User: Here is a nanobody designed against a MazF family transcriptional regulator from Acidiferrobacter sp. SPIII_3.

Target: MGAPAVGAVVLIPFPFSDLSGTKKRPALVLADVGRGDWVCAQITSNPYGDPVAVTLTEGDCVGGSLARTSYIRPGKLFTAHETLFVRVAASVREAILARVRHAVMALVQTGRLPVS

Starting nanobody: QVQLQESGGGLVQAGGSLRLSCAASRSIDDLYSMNWYRQPPGMQRELVATIYREGSIKYADSVKGRFTISRDRARNTVYLQMNSLKPEDTGVYYCNAVEMGPGGLSSFSYWGQGTQVTVSS

Here is the predicted structure of the unmutated complex.
């Protein structure tokens, strides 16, 4: 298996509480934090009114695609070990990655959501 | 918490074989994956082999066909059989265990202290 790259859209297992098997969800890889761990942002199919969500459409990906319009959530960060990455589904274009980075940095720097 | 203890490292000539062991302090059936990493001199750790809870296995391209990961569930132990060793395989080999975090989005990693493997030409 190859190492993930920043900007990759990876599939991560997501267990259900209802006794079924594991479902997979996409996530955006943002930073290598060493020893196989990566900071990631959640990707969802519904933005739920998130004012900082970054829309991800078919044209925003290379090396693959997502089945539908999706939303990267800069406020939903988590750390995942690389062995949780089932596969790389696509990579985002630099413009998308720059928008997500900017949103993450603004949230951490100011400690609050932007006023719209 | 999972404690991991590696053993089986040593000095071996190129072309030789070694078998590494990693004993875990609790049931490996509860862990998402068990992994071997190696750190060559002056380089960063790299993933070498993975065995997942359900039994699937992945290898780094540089070791495919030469290394075999396996486990003994009754002994909570994971093995790395290393054949056809090359000087490039020299490094500290680390056992790593990964546990799924709540909700399946995060994970926790546990590491052993490492065992030295040296392959002379």
């Amino acid at each position: 298996m190859g190492a993930p790259a920043v900007g990759a859209v990876v599939l991560i297992p997501f267990p259900f509480s209802d006794l079924s098997g594991t479902k997979k969800r996409p996530a955006l890889v943002l930073a290598d934090v060493g020893r196989g761990d990566w900071v990631c942002a959640q990707i969802t199919s519904n933005p739920y009114g998130d004012p900082v969500a970054v829309t991800l459409t078919e044209g925003d990906c290379v090396g693959g695609s997502l089945a539908r319009t999706s939303y990267i959530r800069p406020g939903k960060l988590f750390t995942a070990h690389e062995t949780l990455f089932v596969r790389v589904a696509a990579s985002v274009r630099e413009a998308i990655l720059a928008r997500v980075r900017h949103a993450v940095m603004a949230l951490v720097q100011t400690g609050r959501l932007p006023v719209s | 918490q999972v404690q991991l203890q590696e053993s089986g490292g040593g000095l071996v000539q190129a072309g030789g074989s070694l078998r590494l062991s990693c004993a875990a302090s609790r049931s490996i059936d509860d862990l998402y994956s068990m992994n071997w990493y190696r750190q060559p001199p002056g380089m960063q750790r790299e993933l070498v082999a993975t065995i997942y809870r359900e039994g699937s296995i992945k290898y780094a391209d540089s070791v495919k066909g030469r290394f075999t990961i396996s486990r003994d569930r009754a002994r909570n132990t994971v093995y790395l059989q290393m054949n056809s060793l090359k000087p490039e395989d020299t490094g500290v080999y680390y056992c790593n265990a990964v546990e799924m975090g709540p909700g399946g989005l995060s994970s926790f990693s546990y590491w052993g202290q490492g065992t030295q493997v040296t392959v002379s030409s």

How does it sit on the target?

Model: All structures and outcomes here are computed, not measured, with each change judged by its predicted interface. Numbering runs sequentially along each chain, not by an antibody scheme.

The nanobody gathers around the target's His81, Glu82, Thr83 and Leu84. Its Tyr37 and Asn96 hydrogen-bond to that histidine, and its Ser33 and Tyr52 to that threonine. In CDR1, Tyr32 rests against target Pro13 and Leu84. In CDR3, Leu105 meets target Phe14, while Ser107 bonds to the backbone of target Thr79 and His81.

User: Call the best design so far the incumbent, and compare each trial with it. What if the nanobody takes Tyr32 to Val and Asn96 to Ser?

Model: It is predicted to bind worse. No reliable pose emerges, but shorter side chains could lose both the ring's packing against target Pro13 and Leu84 and the hydrogen bond to target His81.

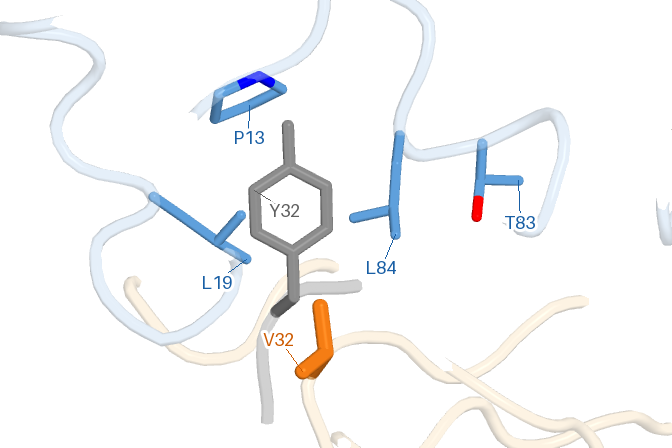
Tyr32 to Val near target Pro13 and Leu84, with the old side chain gray, the new one orange and target residues blue. Here and below, any dashes link polar atoms that lie close in one sampled model; some don't hold up in repeat predictions, and the text doesn't count them.

User: What about Gly101 to Val with Leu105 to Pro?

Model: The modelled interaction gets stronger, and both CDR3 changes enter the incumbent. Where leucine meets only target Phe14, proline lies against Phe78 too. Its ring suits aromatic faces and may stiffen the loop. Val101 brushes target Pro15, where glycine has no lasting contact, so either change could contribute.

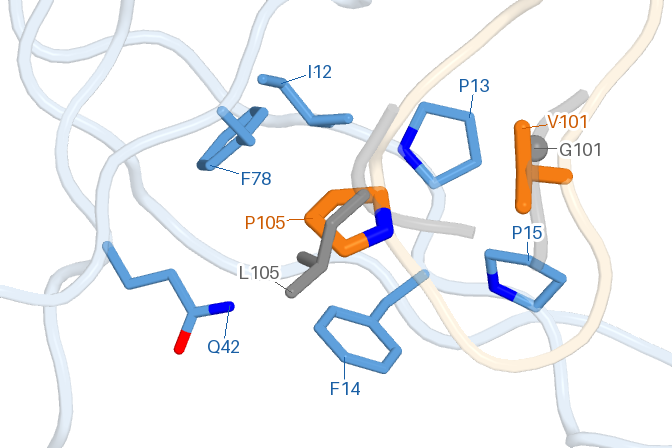
Leu105 to Pro and Gly101 to Val beside target Phe14, Pro15 and Phe78.

User: And Tyr32 to Met with Thr50 to Arg?

Model: This pair is predicted to destabilize the complex greatly, leaving the nanobody's placement uncertain. Thr50, in CDR2, sits against target Thr83, where a long, charged arginine may not fit. Methionine also gives up the flat ring that covers target Pro13 and Leu84.

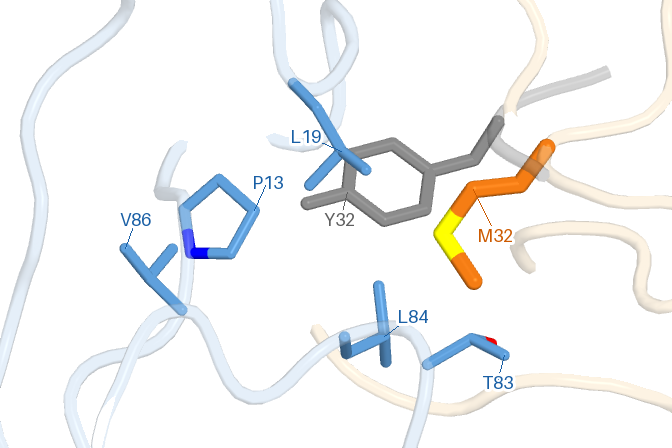
Tyr32 to Met with target Pro13, Thr83 and Leu84.

User: How do Tyr52 to Asn and Gly104 to Tyr fare?

Model: The variant is predicted to bind far worse, with no dependable pose. Tyr52, in CDR2, lies against target Thr83 and bonds to its backbone, a reach asparagine probably lacks. Gly104 skims target Phe14 and Pro15, and a large ring there might distort CDR3.

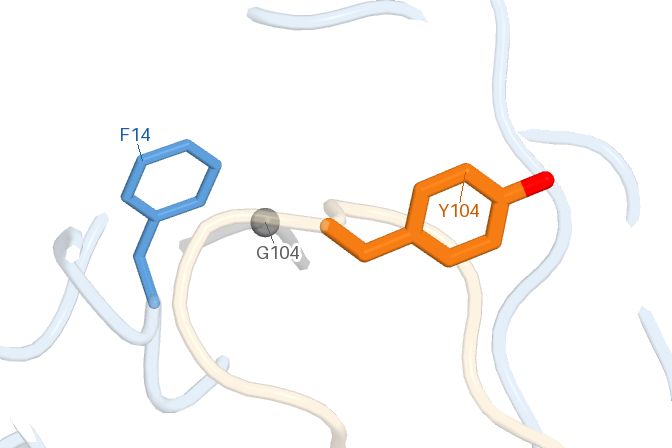
Gly104 to Tyr next to target Phe14.

User: Suppose the changes are Tyr59 to Val and Val98 to Leu.

Model: The modelled interaction gets weaker. Position 59 loses a faint touch on target Met1. Leu98 keeps valine's contact with target His81 and adds Leu84, and the framework gains some packing. However, the nanobody's Ser107 loses its hold on those same target residues, suggesting that leucine crowds a useful neighbor.

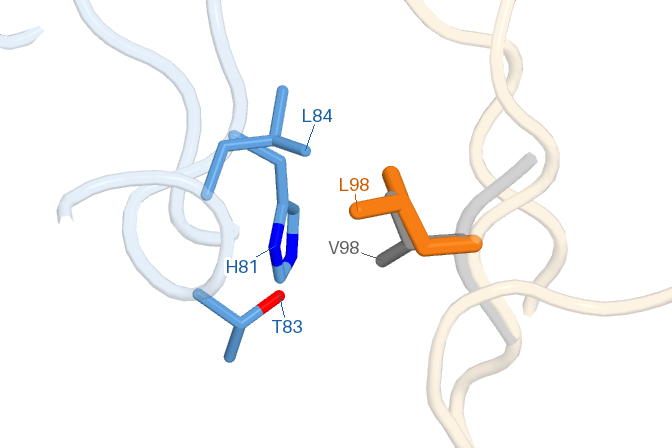
Val98 to Leu among target His81, Thr83 and Leu84.

User: What comes of Tyr32 to Thr and Gly103 to Tyr?

Model: They are predicted to destabilize the complex. Thr32 still reaches target Leu84 but not Pro13. Gly103 grazes the target from Phe14 to Ser17, whereas tyrosine grazes only Phe16. The nanobody's Leu47 gains target Thr83, and its Val98 replaces Ser107 against target Leu84, apparently without making up the loss.

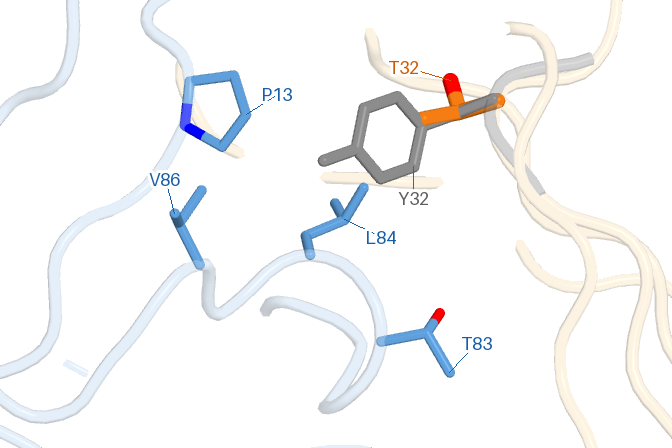
Tyr32 to Thr near target Pro13 and Leu84.

User: And Tyr52 to Thr with Val101 to Trp?

Model: The modelled interaction gets much weaker, and the new contacts cannot be trusted. Threonine has a hydroxyl but is probably too short to reproduce tyrosine's bond to target Thr83. Tryptophan also adds considerable bulk where valine only brushes target Pro15.

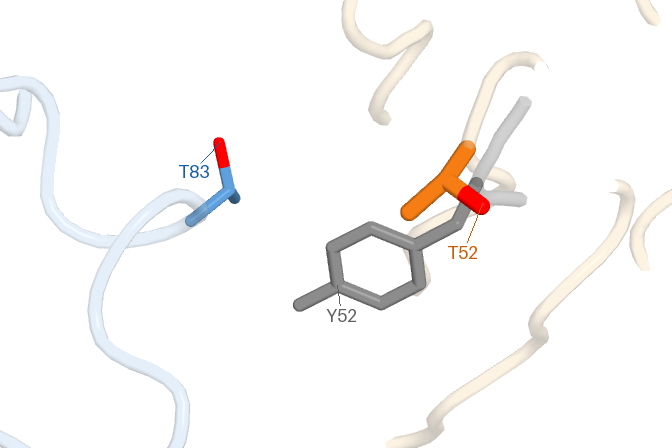
Tyr52 to Thr beside target Thr83.

User: What do Leu31 to Phe and Met100 to Leu do?

Model: This design is predicted to bind better and becomes the incumbent. Met100, in CDR3, contacts target Pro13 and Pro15, while leucine contacts Pro15 and Leu84, perhaps bridging the hydrophobic patch between strand and helix more snugly. Position 31, in CDR1, has no persistent contact before or after, though an indirect effect remains possible.

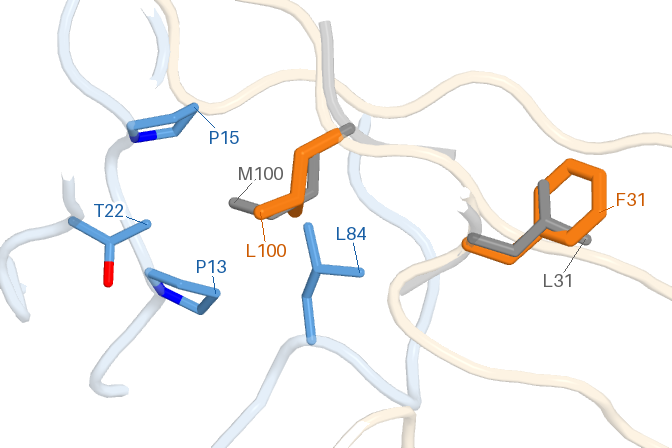
Met100 to Leu and Leu31 to Phe, with target Pro13, Pro15 and Leu84.

User: How about Asn35 to Arg and Tyr59 to Ile?

Model: Predicted binding is far worse, with no settled pose. Asn35 lightly touches target His81 and Thr83, and Tyr59 lightly touches target Met1. Little contact is given up, so the trouble may be fitting arginine into the middle of the interface.

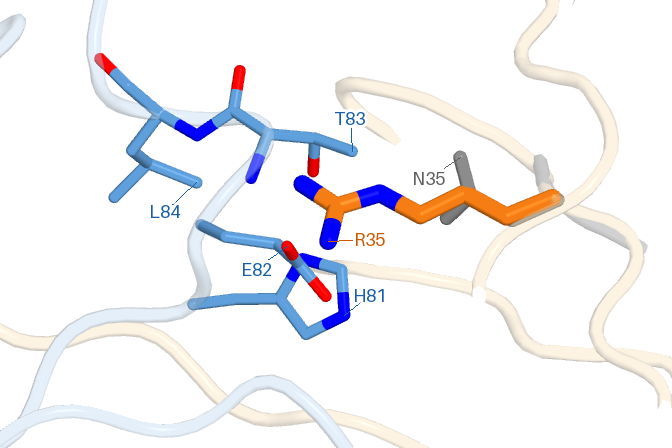
Asn35 to Arg, laid onto the incumbent's pose, near target His81 and Thr83.

User: What happens with Gly103 to Gln and Pro105 to Leu?

Model: The modelled interaction weakens. In this incumbent, Gly103 makes a backbone hydrogen bond with target Pro15, but glutamine merely grazes target Phe14. Leu105 keeps target Phe78 and loses Phe14. The nanobody's Pro102 also leaves target Leu19, although its Tyr37 gains target Gly36. As in the starting design, leucine seems unable to span both aromatic rings as proline does.

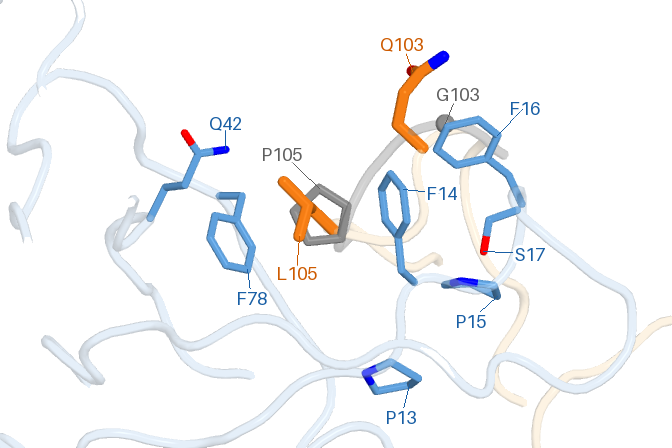
Pro105 to Leu and Gly103 to Gln by target Phe14, Pro15 and Phe78.

User: And Pro102 to Arg with Ser107 to Leu?

Model: Together they are predicted to destabilize the complex severely, and no clear arrangement results. Pro102 rests on target Leu19, a poor partner for a charge. Ser107 tucks against target Leu84 and bonds to the backbone of His81, a spot that plausibly needs a small, polar side chain.

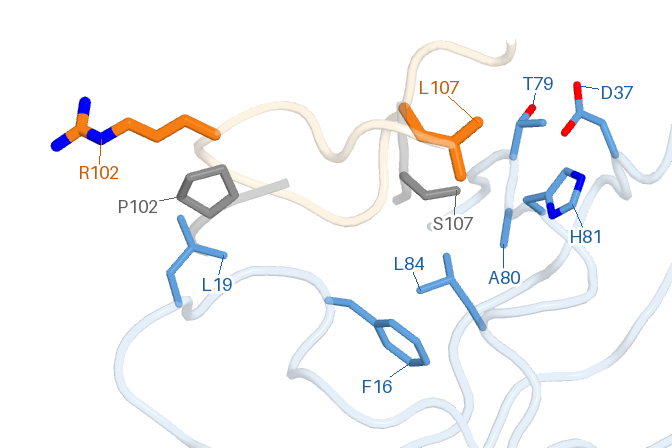
Ser107 to Leu and Pro102 to Arg with target Leu19, His81 and Leu84.

User: What of Ser33 to Tyr and Val98 to Met?

Model: The nanobody is predicted to bind much worse and cannot be placed reliably. Ser33 hydrogen-bonds to target Thr83, and Val98 leans on target His81. Both replacements are larger and may push that part of the target away.

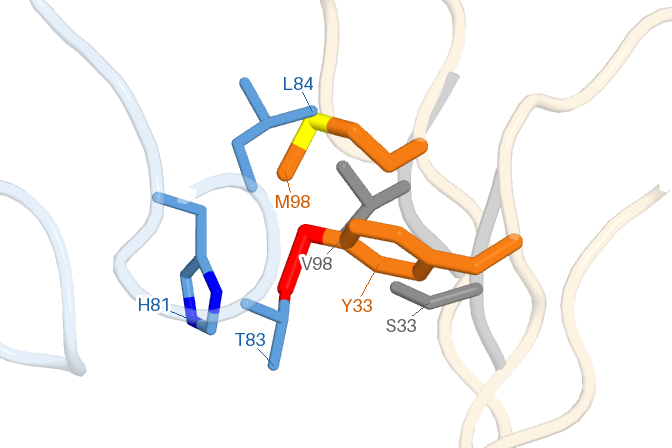
Val98 to Met and Ser33 to Tyr around target His81, Thr83 and Leu84.

User: Take Thr50 to Ser with Ser107 to Pro.

Model: The modelled interaction becomes far weaker, with the pose in doubt. Serine lacks the methyl group that may help Thr50 pack against target Thr83. Proline has neither a hydroxyl nor a backbone NH, so it probably disrupts the bonding of position 107 to the target's backbone at His81.

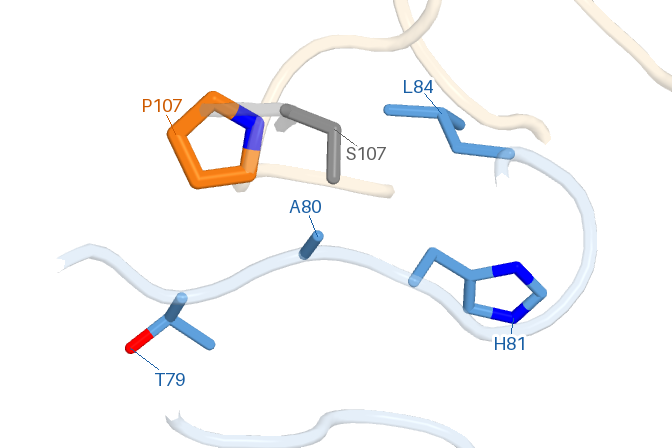
Ser107 to Pro, overlaid on the incumbent's pose, beside target Thr79, His81 and Leu84.

User: What about Thr50 to Asn and Pro105 to Asn?

Model: A large destabilization is predicted, without a trustworthy pose. Polar amides replace side chains that pack against the target, at Thr83 for position 50 and at Phe14 and Phe78 for position 105. Burying an amide without a hydrogen-bond partner is costly, which may explain the result.

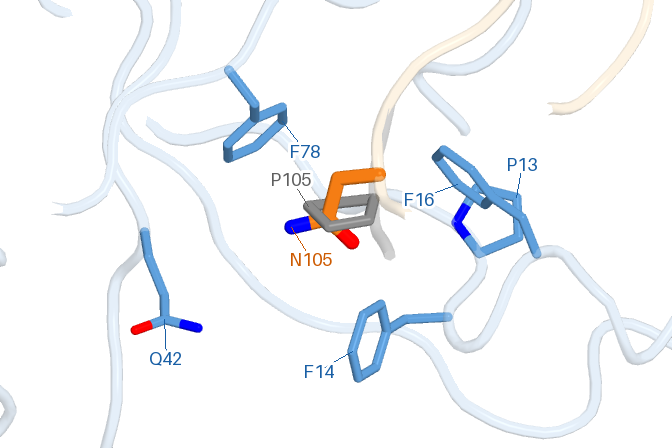
Pro105 to Asn near target Phe14, Gln42 and Phe78.

User: And Tyr32 to Lys with Gly104 to Glu?

Model: This variant is predicted to bind far worse. Its contacts are uncertain, but both changes bring charge toward hydrophobic target surface: Pro13 and Leu84 beneath the tyrosine, and Phe14 and Pro15 beside the glycine.

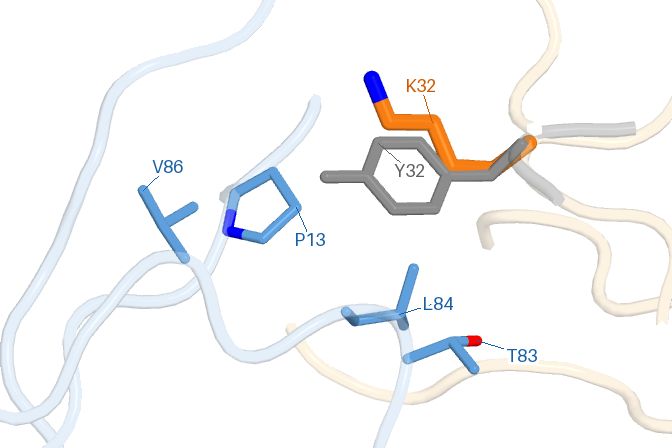
Tyr32 to Lys alongside target Pro13 and Leu84.

User: How does a trial of Pro102 to Ser and Ser106 to Gln turn out?

Model: The modelled interaction weakens sharply, and no convincing pose appears. Losing proline may loosen CDR3 and its contact with target Leu19. Ser106 just touches target Phe78 and Thr79, where glutamine could be too long.

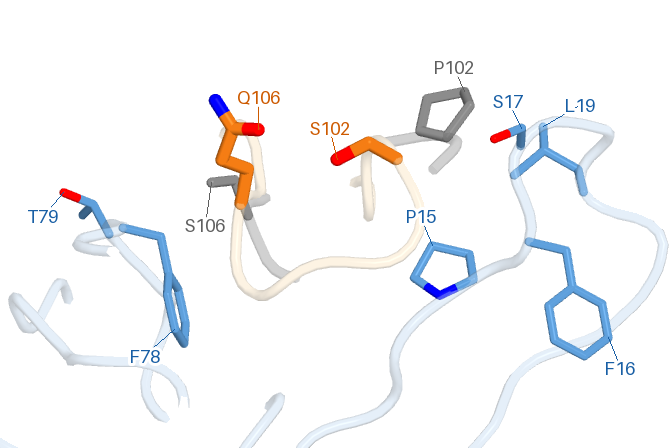
Pro102 to Ser and Ser106 to Gln, placed on the incumbent's pose, with target Leu19, Phe78 and Thr79.

User: What follows from Tyr32 to Asn and Val101 to Ile?

Model: They are predicted to destabilize the complex strongly, leaving its geometry unresolved. Isoleucine is a modest enlargement at a glancing contact with target Pro15. Removing the ring from target Pro13 and Leu84 seems the likelier cause, though the trial does not separate them.

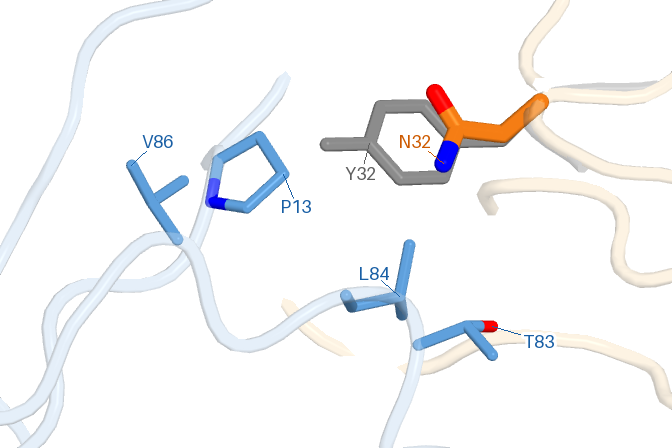
Tyr32 to Asn with target Pro13, Leu84 and Val86.

User: And Ile57 to Leu with Ser106 to Gly?

Model: The pair is predicted to stabilize the complex, and both join the incumbent. Gly106 keeps serine's light contacts with target Phe78 and Thr79 and also brushes Ile12, Ala80 and Leu84. Neighboring Ser107 regains the backbone hydrogen bond to target Thr79 seen at the start, so dropping a side chain may let the loop lie closer. Position 57, in CDR2, has no lasting target contact either way.

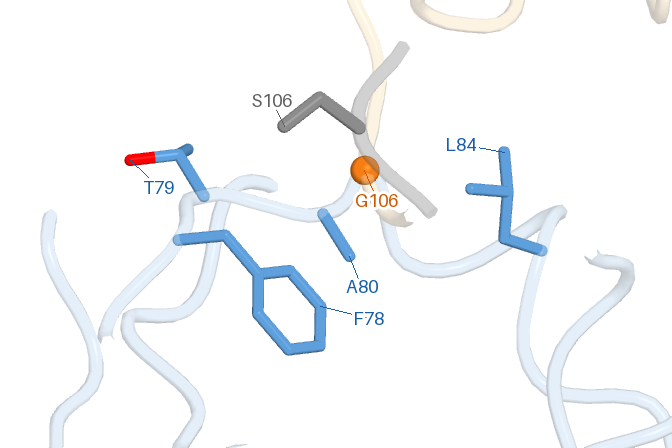
Ser106 to Gly beside target Phe78, Thr79, Ala80 and Leu84.

User: What about Asp30 to Glu and Arg53 to Asp?

Model: Predicted binding is essentially unchanged, so the incumbent stays. Neither position, in CDR1 and CDR2 respectively, engages the target steadily before or after, which may be why even a charge reversal is tolerated. The framework's Arg45 stops packing against target Arg35, with no evident net cost.

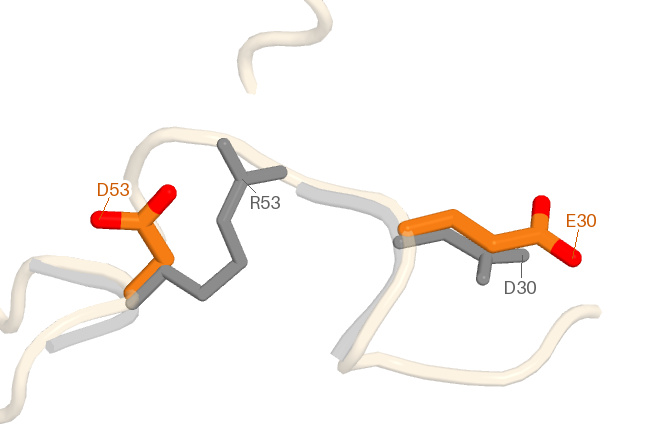
Asp30 to Glu and Arg53 to Asp, with no target residue near enough to draw.

User: Which design is best overall, and what does this target want from a binder?

Model: The best design is: QVQLQESGGGLVQAGGSLRLSCAASRSIDDFYSMNWYRQPPGMQRELVATIYREGSLKYADSVKGRFTISRDRARNTVYLQMNSLKPEDTGVYYCNAVELVPGGPGSFSYWGQGTQVTVSS

It carries Leu31 to Phe, Ile57 to Leu, Met100 to Leu, Gly101 to Val, Leu105 to Pro and Ser106 to Gly. It is predicted to bind far better than the start, with a confidently modelled interface.

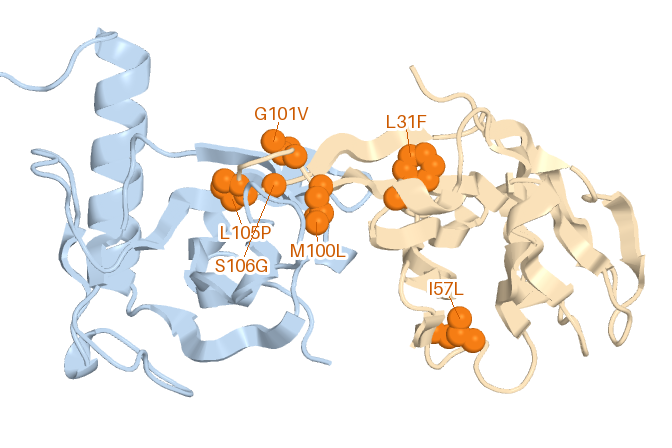
The whole final complex, with the target pale blue, the nanobody pale orange and side chains that differ from the start as orange spheres.

Because the changes come in pairs, preferences at single positions are inferences. Around target His81, Glu82 and Thr83, the predictions favor keeping the nanobody's hydrogen bonds: a small Ser33, a long-reaching Tyr52, and Tyr37 and Asn96, with compact Thr50 and Val98 nearby.

On the hydrophobic surface, they favor nonpolar packing of the proper shape: Tyr32 over target Pro13 and Leu84, Leu100 against those residues and Pro15, and Pro105 across target Phe14 and Phe78. CDR3 appears to fit best with glycines at 103, 104 and 106, and with Ser107 bonding to the target's backbone at Thr79 and His81.

The predictions argue against replacing the nanobody's tyrosines at 32 and 52, adding bulk at 33, 35, 50 or 98, bringing charge to the hydrophobic patch, or crowding 106 and 107, where the two backbones meet.